A tyrosine, exposed on a helix between two groups of acidic side chains, marks the site considered here on an HPt domain-containing protein from unclassified Lachnospiraceae. The binder was a nanobody, numbered here sequentially along its chain. All structures and binding effects below are model predictions, not experimental results.

Target: MDADQKKMLEEKGFDVDGTMKRFLNNETLYLKCLRKFLDDSSFDKLKAAYQSGNCKEAFEGAHTMKGFVSNLGINEIYHLLIPMVEKLRVQDLNLDAEMNQLETLYRETYKVIEEL

Starting nanobody: QVQLQESGGGSVQAGGSLKLSCAASGRTFSLKRMGWFRQAPGQDREFVATIRLFDKTYYADSVKGRFTISRDNAKNTGYLQMNSLKPEDTAVYYCAASLIASRGDGDGFDYWGQGTQVTVSS

Co-folded model of the target and the binder:
Amino acid sequence: MDADQKKMLEEKGFDVDGTMKRFLNNETLYLKCLRKFLDDSSFDKLKAAYQSGNCKEAFEGAHTMKGFVSNLGINEIYHLLIPMVEKLRVQDLNLDAEMNQLETLYRETYKVIEEL
Amino acid sequence: QVQLQESGGGSVQAGGSLKLSCAASGRTFSLKRMGWFRQAPGQDREFVATIRLFDKTYYADSVKGRFTISRDNAKNTGYLQMNSLKPEDTAVYYCAASLIASRGDGDGFDYWGQGTQVTVSS
Repeated sequence: MDADQKKMLEEKGFDVDGTMKRFLNNETLYLKCLRKFLDDSSFDKLKAAYQSGNCKEAFEGAHTMKGFVSNLGINEIYHLLIPMVEKLRVQDLNLDAEMNQLETLYRETYKVIEEL
Repeated sequence: QVQLQESGGGSVQAGGSLKLSCAASGRTFSLKRMGWFRQAPGQDREFVATIRLFDKTYYADSVKGRFTISRDNAKNTGYLQMNSLKPEDTAVYYCAASLIASRGDGDGFDYWGQGTQVTVSS
């Protein structure tokens, strides 16, 4: 990862330095794992389940996504997902605003990672 | 597994329009890419258009400005709007899809439809 790539990720709220410690400073492995974000289906599962009112499946999607973005240091998405997961845990489907915010962040993050 | 079914093919005079549809079924909520290819008799299969998540699109030069690829993720359906059709566009058109976005450009597609005939007469 060059300095321009690192700066771009940090400007989007990624915790690059903290995450690199978890990856034992293996930049090649970290970048490879970041690209796997592009193949993740947990957001699609969450969105489809939320739109159909399936709280159990929406919870599973949100919980999976939260773990995945935490491991990658994608902290803006992680922090939004924390309260969303807790609402879904108690079957509160009043999440339209949070889902809109999440989709915006997901789209922006996807585009950043796709260009690495 | 993902299954793809094309529809909307047919015959049209040069200058006309057709809209192709590709209905996806099975494990569809993770479709990362959809695409259209075509094959005229005696020719190799030719790339036409592809669409990635968030409507990032690419077109072959031969169709750019005339064809528009789109998708409706809620319906798991892709579309190819074909305007200003020419006899050279006559081919069997194939829908393609992939669940994988992390590999680089030029990746193949994992799932293919059976094709729909488009015939453009002079």

That tyrosine, Y110, lay against the nanobody's CDR2, which also reached the target's E114 and E115. CDR1 and CDR3 met the other acidic group, the target's D39, D40 and D44.

The first variant carried K32E in CDR1. The binder's K32 had rested against the target's D39, hydrogen-bonded to the backbone of D40 and formed a salt bridge with D44. The substitution was predicted to weaken binding greatly. The model could not place the variant reliably, probably because a carboxylate cannot donate that hydrogen bond and would be repelled by the aspartates.

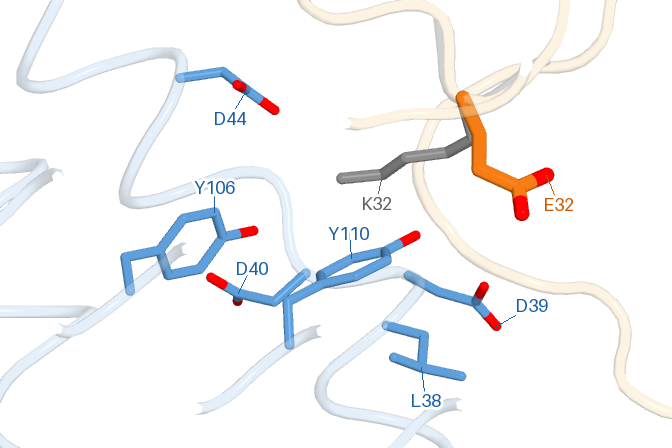
K32E laid onto the parent's pose near target D39, D40 and D44, with the old side chain gray, the new one orange and target residues blue. These views use one predicted model apiece and draw its polar contacts as dashes; the text counts only contacts that most of the models share.

K56E reversed a charge in CDR2, where the lysine had formed salt bridges with the target's E114 and E115. This variant was inferior by the score. It had no well-defined pose, and repulsion between three neighboring glutamates is the likely cause.

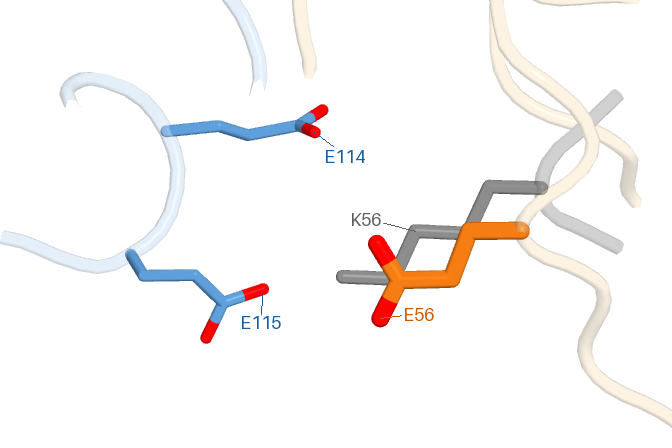
K56E beside target E114 and E115.

R52S shortened another CDR2 residue, an arginine that had been salt-bridged to the target's E114. Binding was predicted to improve greatly, and the variant became the parent. The serine hydrogen-bonded to E114. Elsewhere, the binder's K32 gained a hydrogen bond to Y106 and its K56 settled against E114 and E115, while S102 in CDR3 lost the target's R35. Removing the long side chain may have let the nanobody seat more closely.

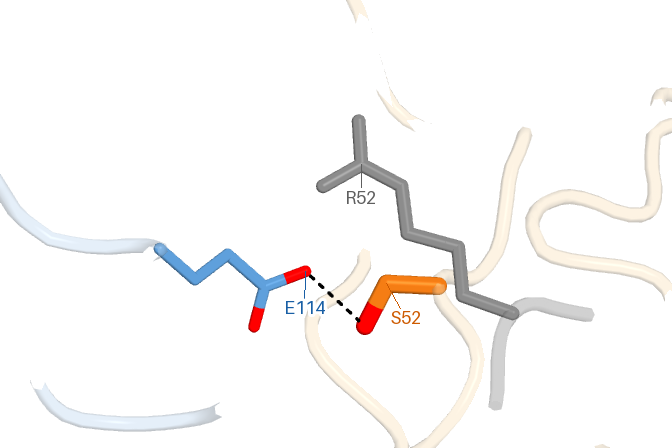
R52S beside target E114.

S52R/F54L restored the arginine in place of the serine bonded to E114, and replaced a CDR2 phenylalanine that had lain against the target's Y106, R107, Y110 and K111. By the model, the pair was far less likely to bind. No dependable pose emerged. The reversion presumably gave back the earlier gain, but the starting design had docked with R52, which suggests that losing the broad aromatic ring also mattered.

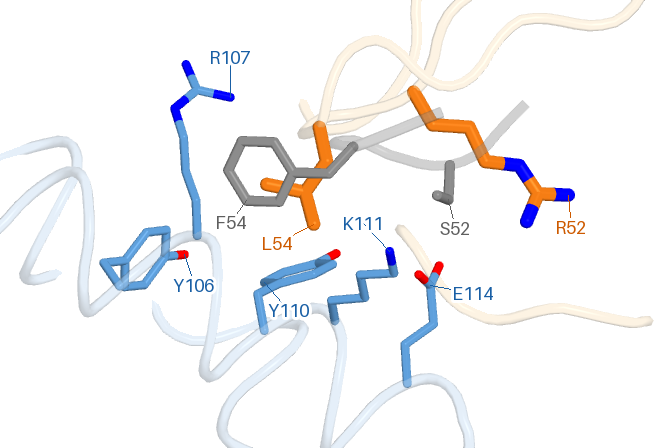
S52R/F54L with target Y106, R107, Y110, K111 and E114.

K32F put an aromatic ring in place of the lysine, which in this parent bonded to the target's L38 and D40 backbone, to D44 and to Y106, and also touched D39. The predicted impairment of binding was large. The complex was left uncertain, plausibly because phenylalanine offers these polar partners neither charge nor a hydrogen-bond donor.

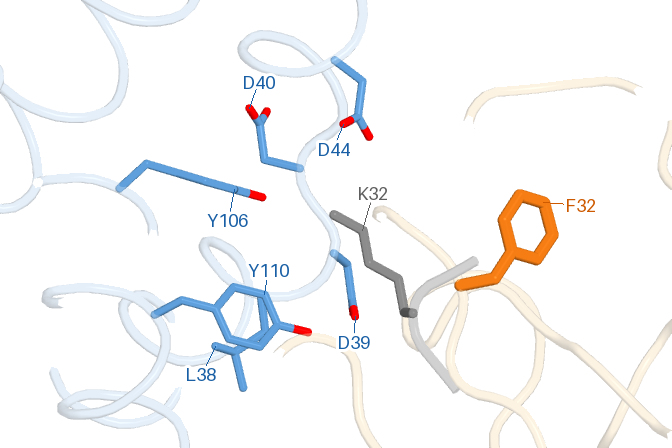
K32F laid onto the parent's pose among target L38, D39, D40, D44 and Y106.

L53I exchanged the CDR2 leucine lying against the target's Y110 for its isomer. The variant was far inferior by the score. Isoleucine still touched Y110, but the pose shifted, and the binder's F29 lost the target's A48 while K32 lost its bond to Y106. Branching next to the backbone may suit this loop poorly, disturbing contacts well beyond the substitution.

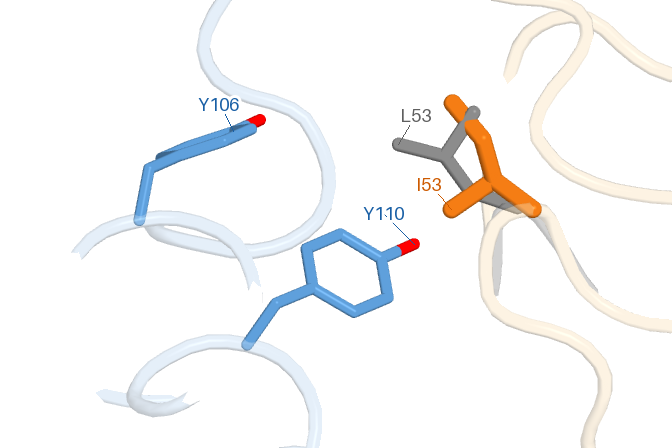
L53I beside target Y106 and Y110.

L53I/F54H altered both the leucine on Y110 and the phenylalanine spanning the target's Y106, R107, Y110 and K111. Together they were predicted to weaken binding sharply, and the model found no convincing arrangement. Histidine is smaller and more polar than phenylalanine, but L53I had been costly alone, so the histidine's share is unknown.

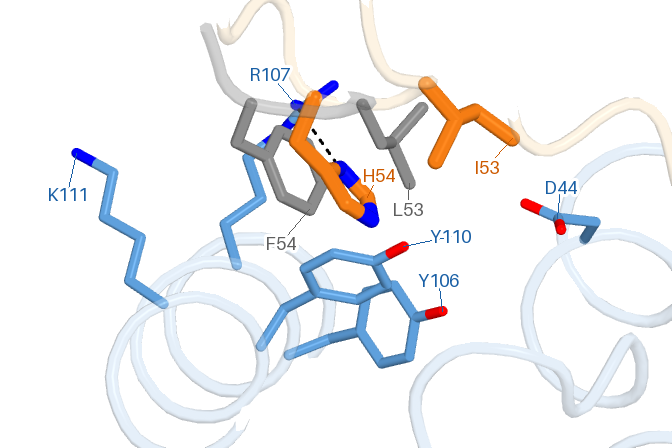
L53I/F54H with target Y106, R107, Y110 and K111.

L53I/R103H combined the same change at the Y110 contact with one in CDR3, where R103 had no lasting contact with the target. This variant was much less likely to bind, by the model. I53 kept Y110 and H103 found no steady partner, while the binder's F29 lost A48 and K56 no longer lay against E115. The isoleucine could account for the loss by itself.

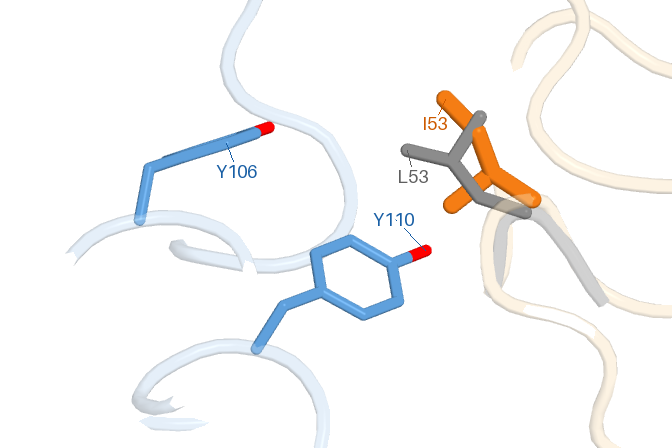
L53I beside target Y106 and Y110.

K32R changed the basic group that tied CDR1 to the target's L38, D39, D40, D44 and Y106. It was predicted to strengthen binding and was carried forward. Arginine kept both backbone hydrogen bonds, the D44 salt bridge and the bond to Y106, and traded the D39 contact for one with Y110. The binder's F29 lost A48, and its S30 lost a hydrogen bond to D44. A guanidinium, with donors spread across a plane, can probably satisfy several acceptors more easily than lysine's single amino group.

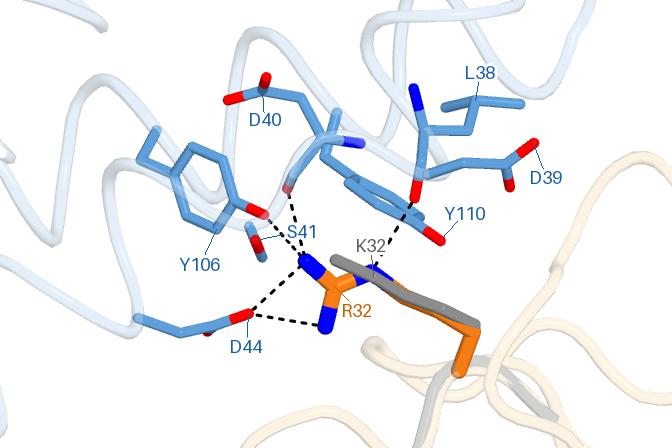
K32R among target L38, D39, D40, D44, Y106 and Y110.

S52N replaced the serine hydrogen-bonded to the target's E114 with another polar residue. By the score it was greatly inferior, and its placement was unreliable. Size alone is an incomplete explanation, since the larger arginine had docked. Perhaps arginine could reach outward to E114, whereas asparagine held its amide in space that only serine fitted.

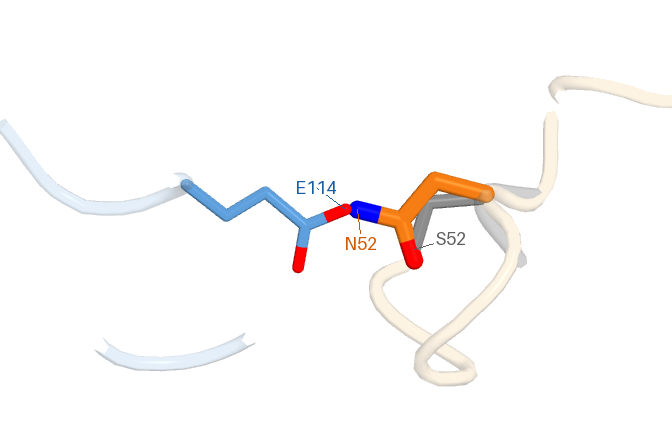
S52N laid onto the parent's pose beside target E114.

F29N/S52N repeated that change at the E114 contact and also removed the CDR1 phenylalanine resting on the target's D44. Binding was predicted to be severely impaired, with no settled pose. Because S52N had done as much alone, little could be learned about position 29.

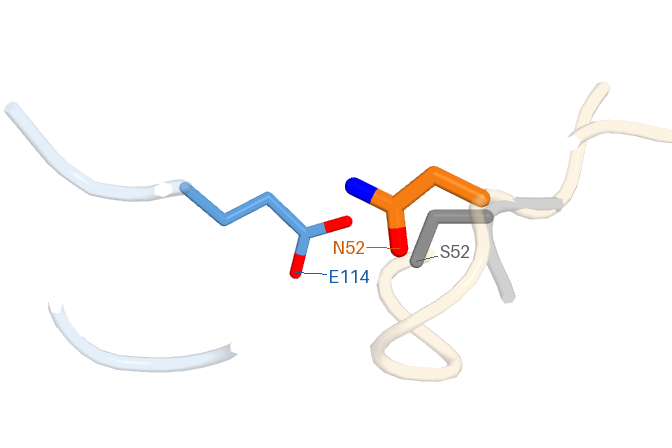
S52N laid onto the parent's pose next to target E114.

I100K changed a CDR3 isoleucine that had leaned on the target's D39. The variant was more likely to bind, by the model, and became the parent. Lysine lay against D39 as well, without a salt bridge, so the contacts do not explain the gain. A polar side chain may simply be a better neighbor for the carboxylate.

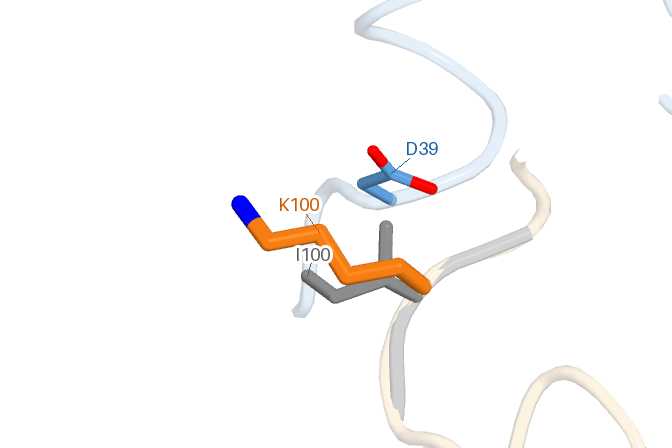
I100K beside target D39.

S30Y enlarged a CDR1 serine that only grazed the target's D44. Predicted binding was essentially unchanged, and the parent was kept. The tyrosine lay against D44, bonded to it through the backbone and hydrogen-bonded to the target's K47, while the binder's F29 picked up S41. These additions may have been too peripheral to count for much.

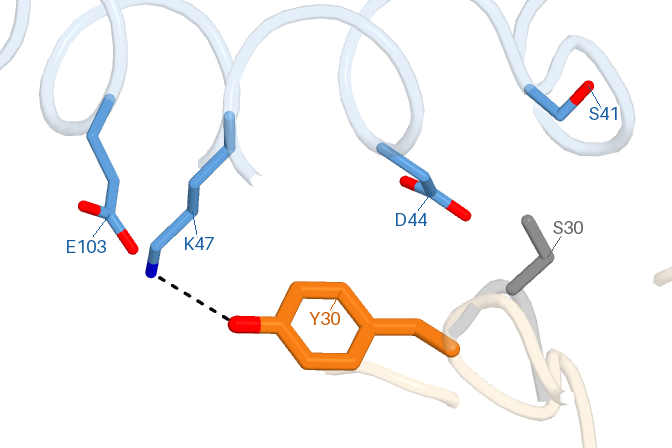
S30Y with target S41, D44 and K47.

K100S shortened the lysine resting on the target's D39. The variant was about level with the parent by the score, so lysine stayed. Serine hydrogen-bonded to D39. Its matching the lysine suggests that polarity mattered more here than positive charge.

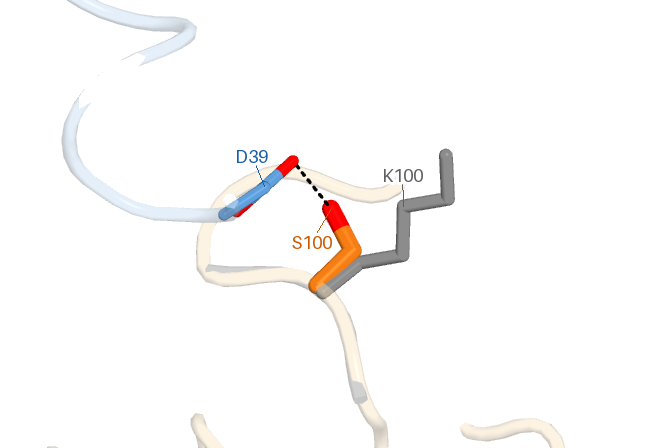
K100S beside target D39.

F29P/L99Y replaced the CDR1 phenylalanine, then in contact with the target's D44 and K45, and a CDR3 leucine that just brushed D39. The pair was predicted to improve binding, and both substitutions entered the parent. Proline sat against S41 and D44, whereas Y99 remained at the fringe of D39. The binder's T28 gained contacts with D44 and A48, and its S30 a backbone hydrogen bond to D44, although R32 lost Y110. Proline may have shaped CDR1 to follow the helix, but neither substitution was tried alone, so the credit cannot be divided.

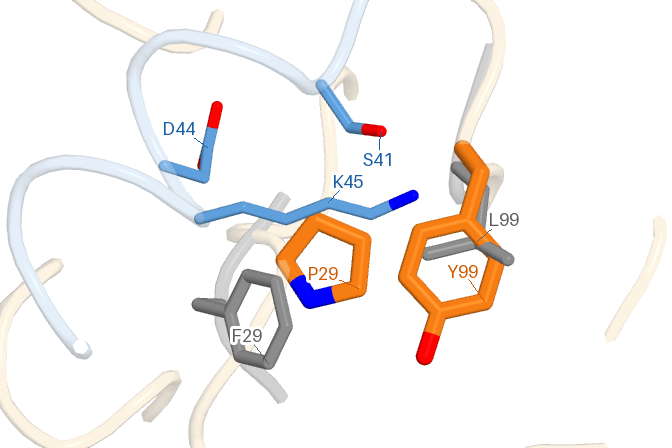
F29P/L99Y with target S41, D44 and K45.

A101S added a hydroxyl to the CDR3 alanine that touched the target's L38 and bonded through its backbone to D39. By the model, the variant was about as likely to bind as the parent, and alanine was retained. Serine preserved both contacts and added a hydrogen bond to D39, which may only have replaced one to water.

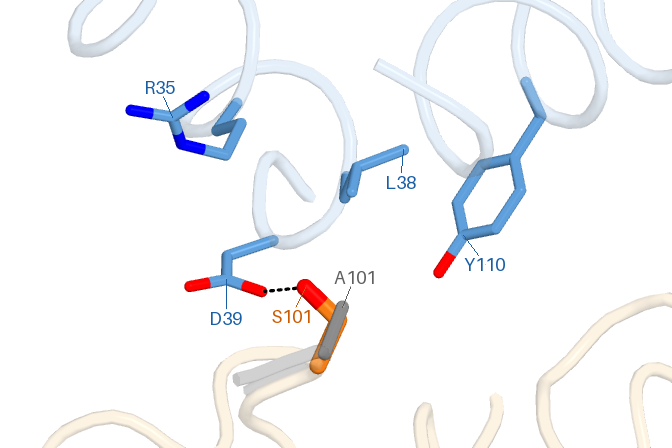
A101S beside target L38 and D39.

P29A/R32M changed two CDR1 residues, the proline against the target's S41 and D44 and the arginine bonded to L38, D40, D44 and Y106. A large weakening of binding was predicted, and the model could not dock the variant with confidence. Methionine is long but lacks charge and donors, making it the likelier cause, though the alanine may have contributed.

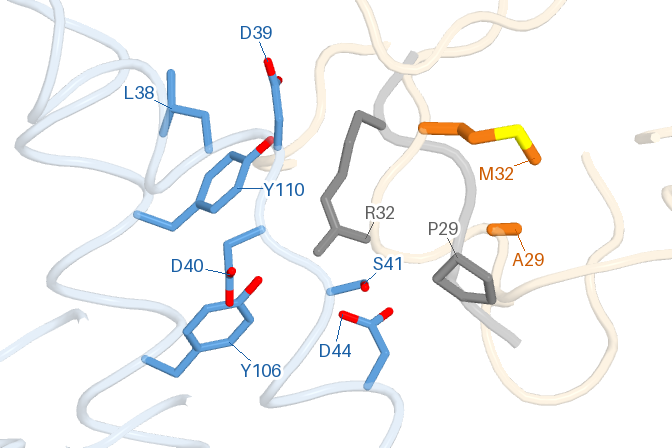
P29A/R32M laid onto the parent's pose near target L38, D40, S41, D44 and Y106.

R32T/L53F replaced that same arginine, with its four polar partners, and the leucine against the target's Y110. The result was far inferior by the score and had no trustworthy pose. Threonine is probably too short to span those partners, and phenylalanine may have crowded Y110, but the two effects could not be separated.

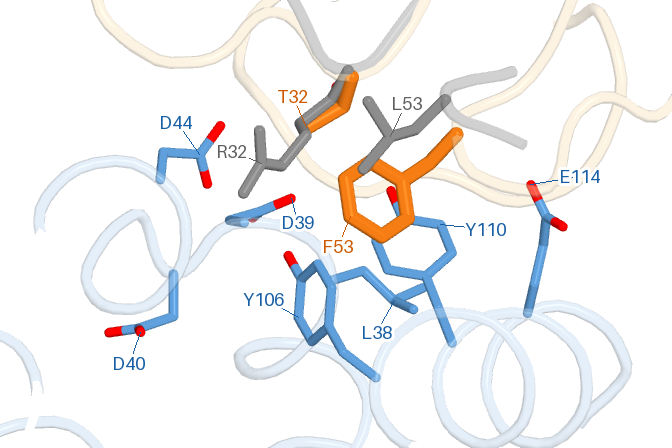
R32T/L53F laid onto the parent's pose near target L38, D40, D44, Y106 and Y110.

The best design overall was therefore the parent carrying F29P/K32R/R52S/L99Y/I100K. It was far superior to the starting nanobody by the score, and its interface was predicted with confidence.

Final nanobody: QVQLQESGGGSVQAGGSLKLSCAASGRTPSLRRMGWFRQAPGQDREFVATISLFDKTYYADSVKGRFTISRDNAKNTGYLQMNSLKPEDTAVYYCAASYKASRGDGDGFDYWGQGTQVTVSS

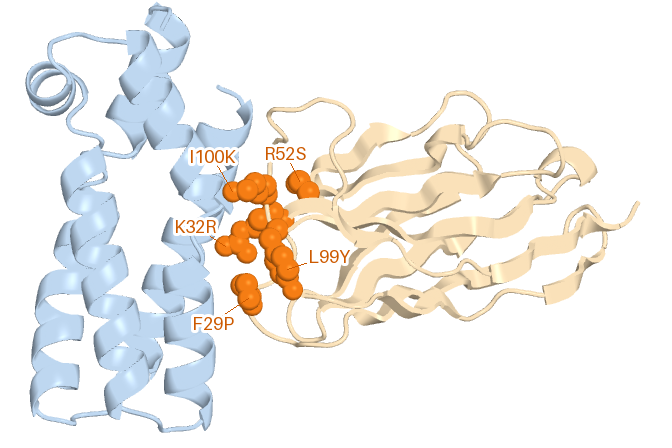
The final complex, with the target pale blue, the binder pale orange and the side chains that differ from the start as orange spheres.

For this target, the predictions favor a long, basic hydrogen-bond donor at binder position 32, arginine over lysine, to engage the target's D44, Y106 and the backbone of L38 and D40. In CDR2 they favor leucine at 53 against Y110 and phenylalanine at 54 across Y106, R107, Y110 and K111, although 54 was only changed alongside other positions. Toward E114 and E115, they favor a small hydroxyl at 52 and a lysine at 56.

The edges appear more forgiving. Beside the target's D39, the model accepts lysine or serine at binder position 100 and alanine or serine at 101. Along D44 it accepts serine or tyrosine at 30, and favors proline at 29 as tested with tyrosine at 99. Extra hydrogen bonds at 30 and 101 brought no predicted gain. The predictions argue against acidic residues facing either group of carboxylates, uncharged residues at 32, arginine or asparagine at 52, and isoleucine at 53.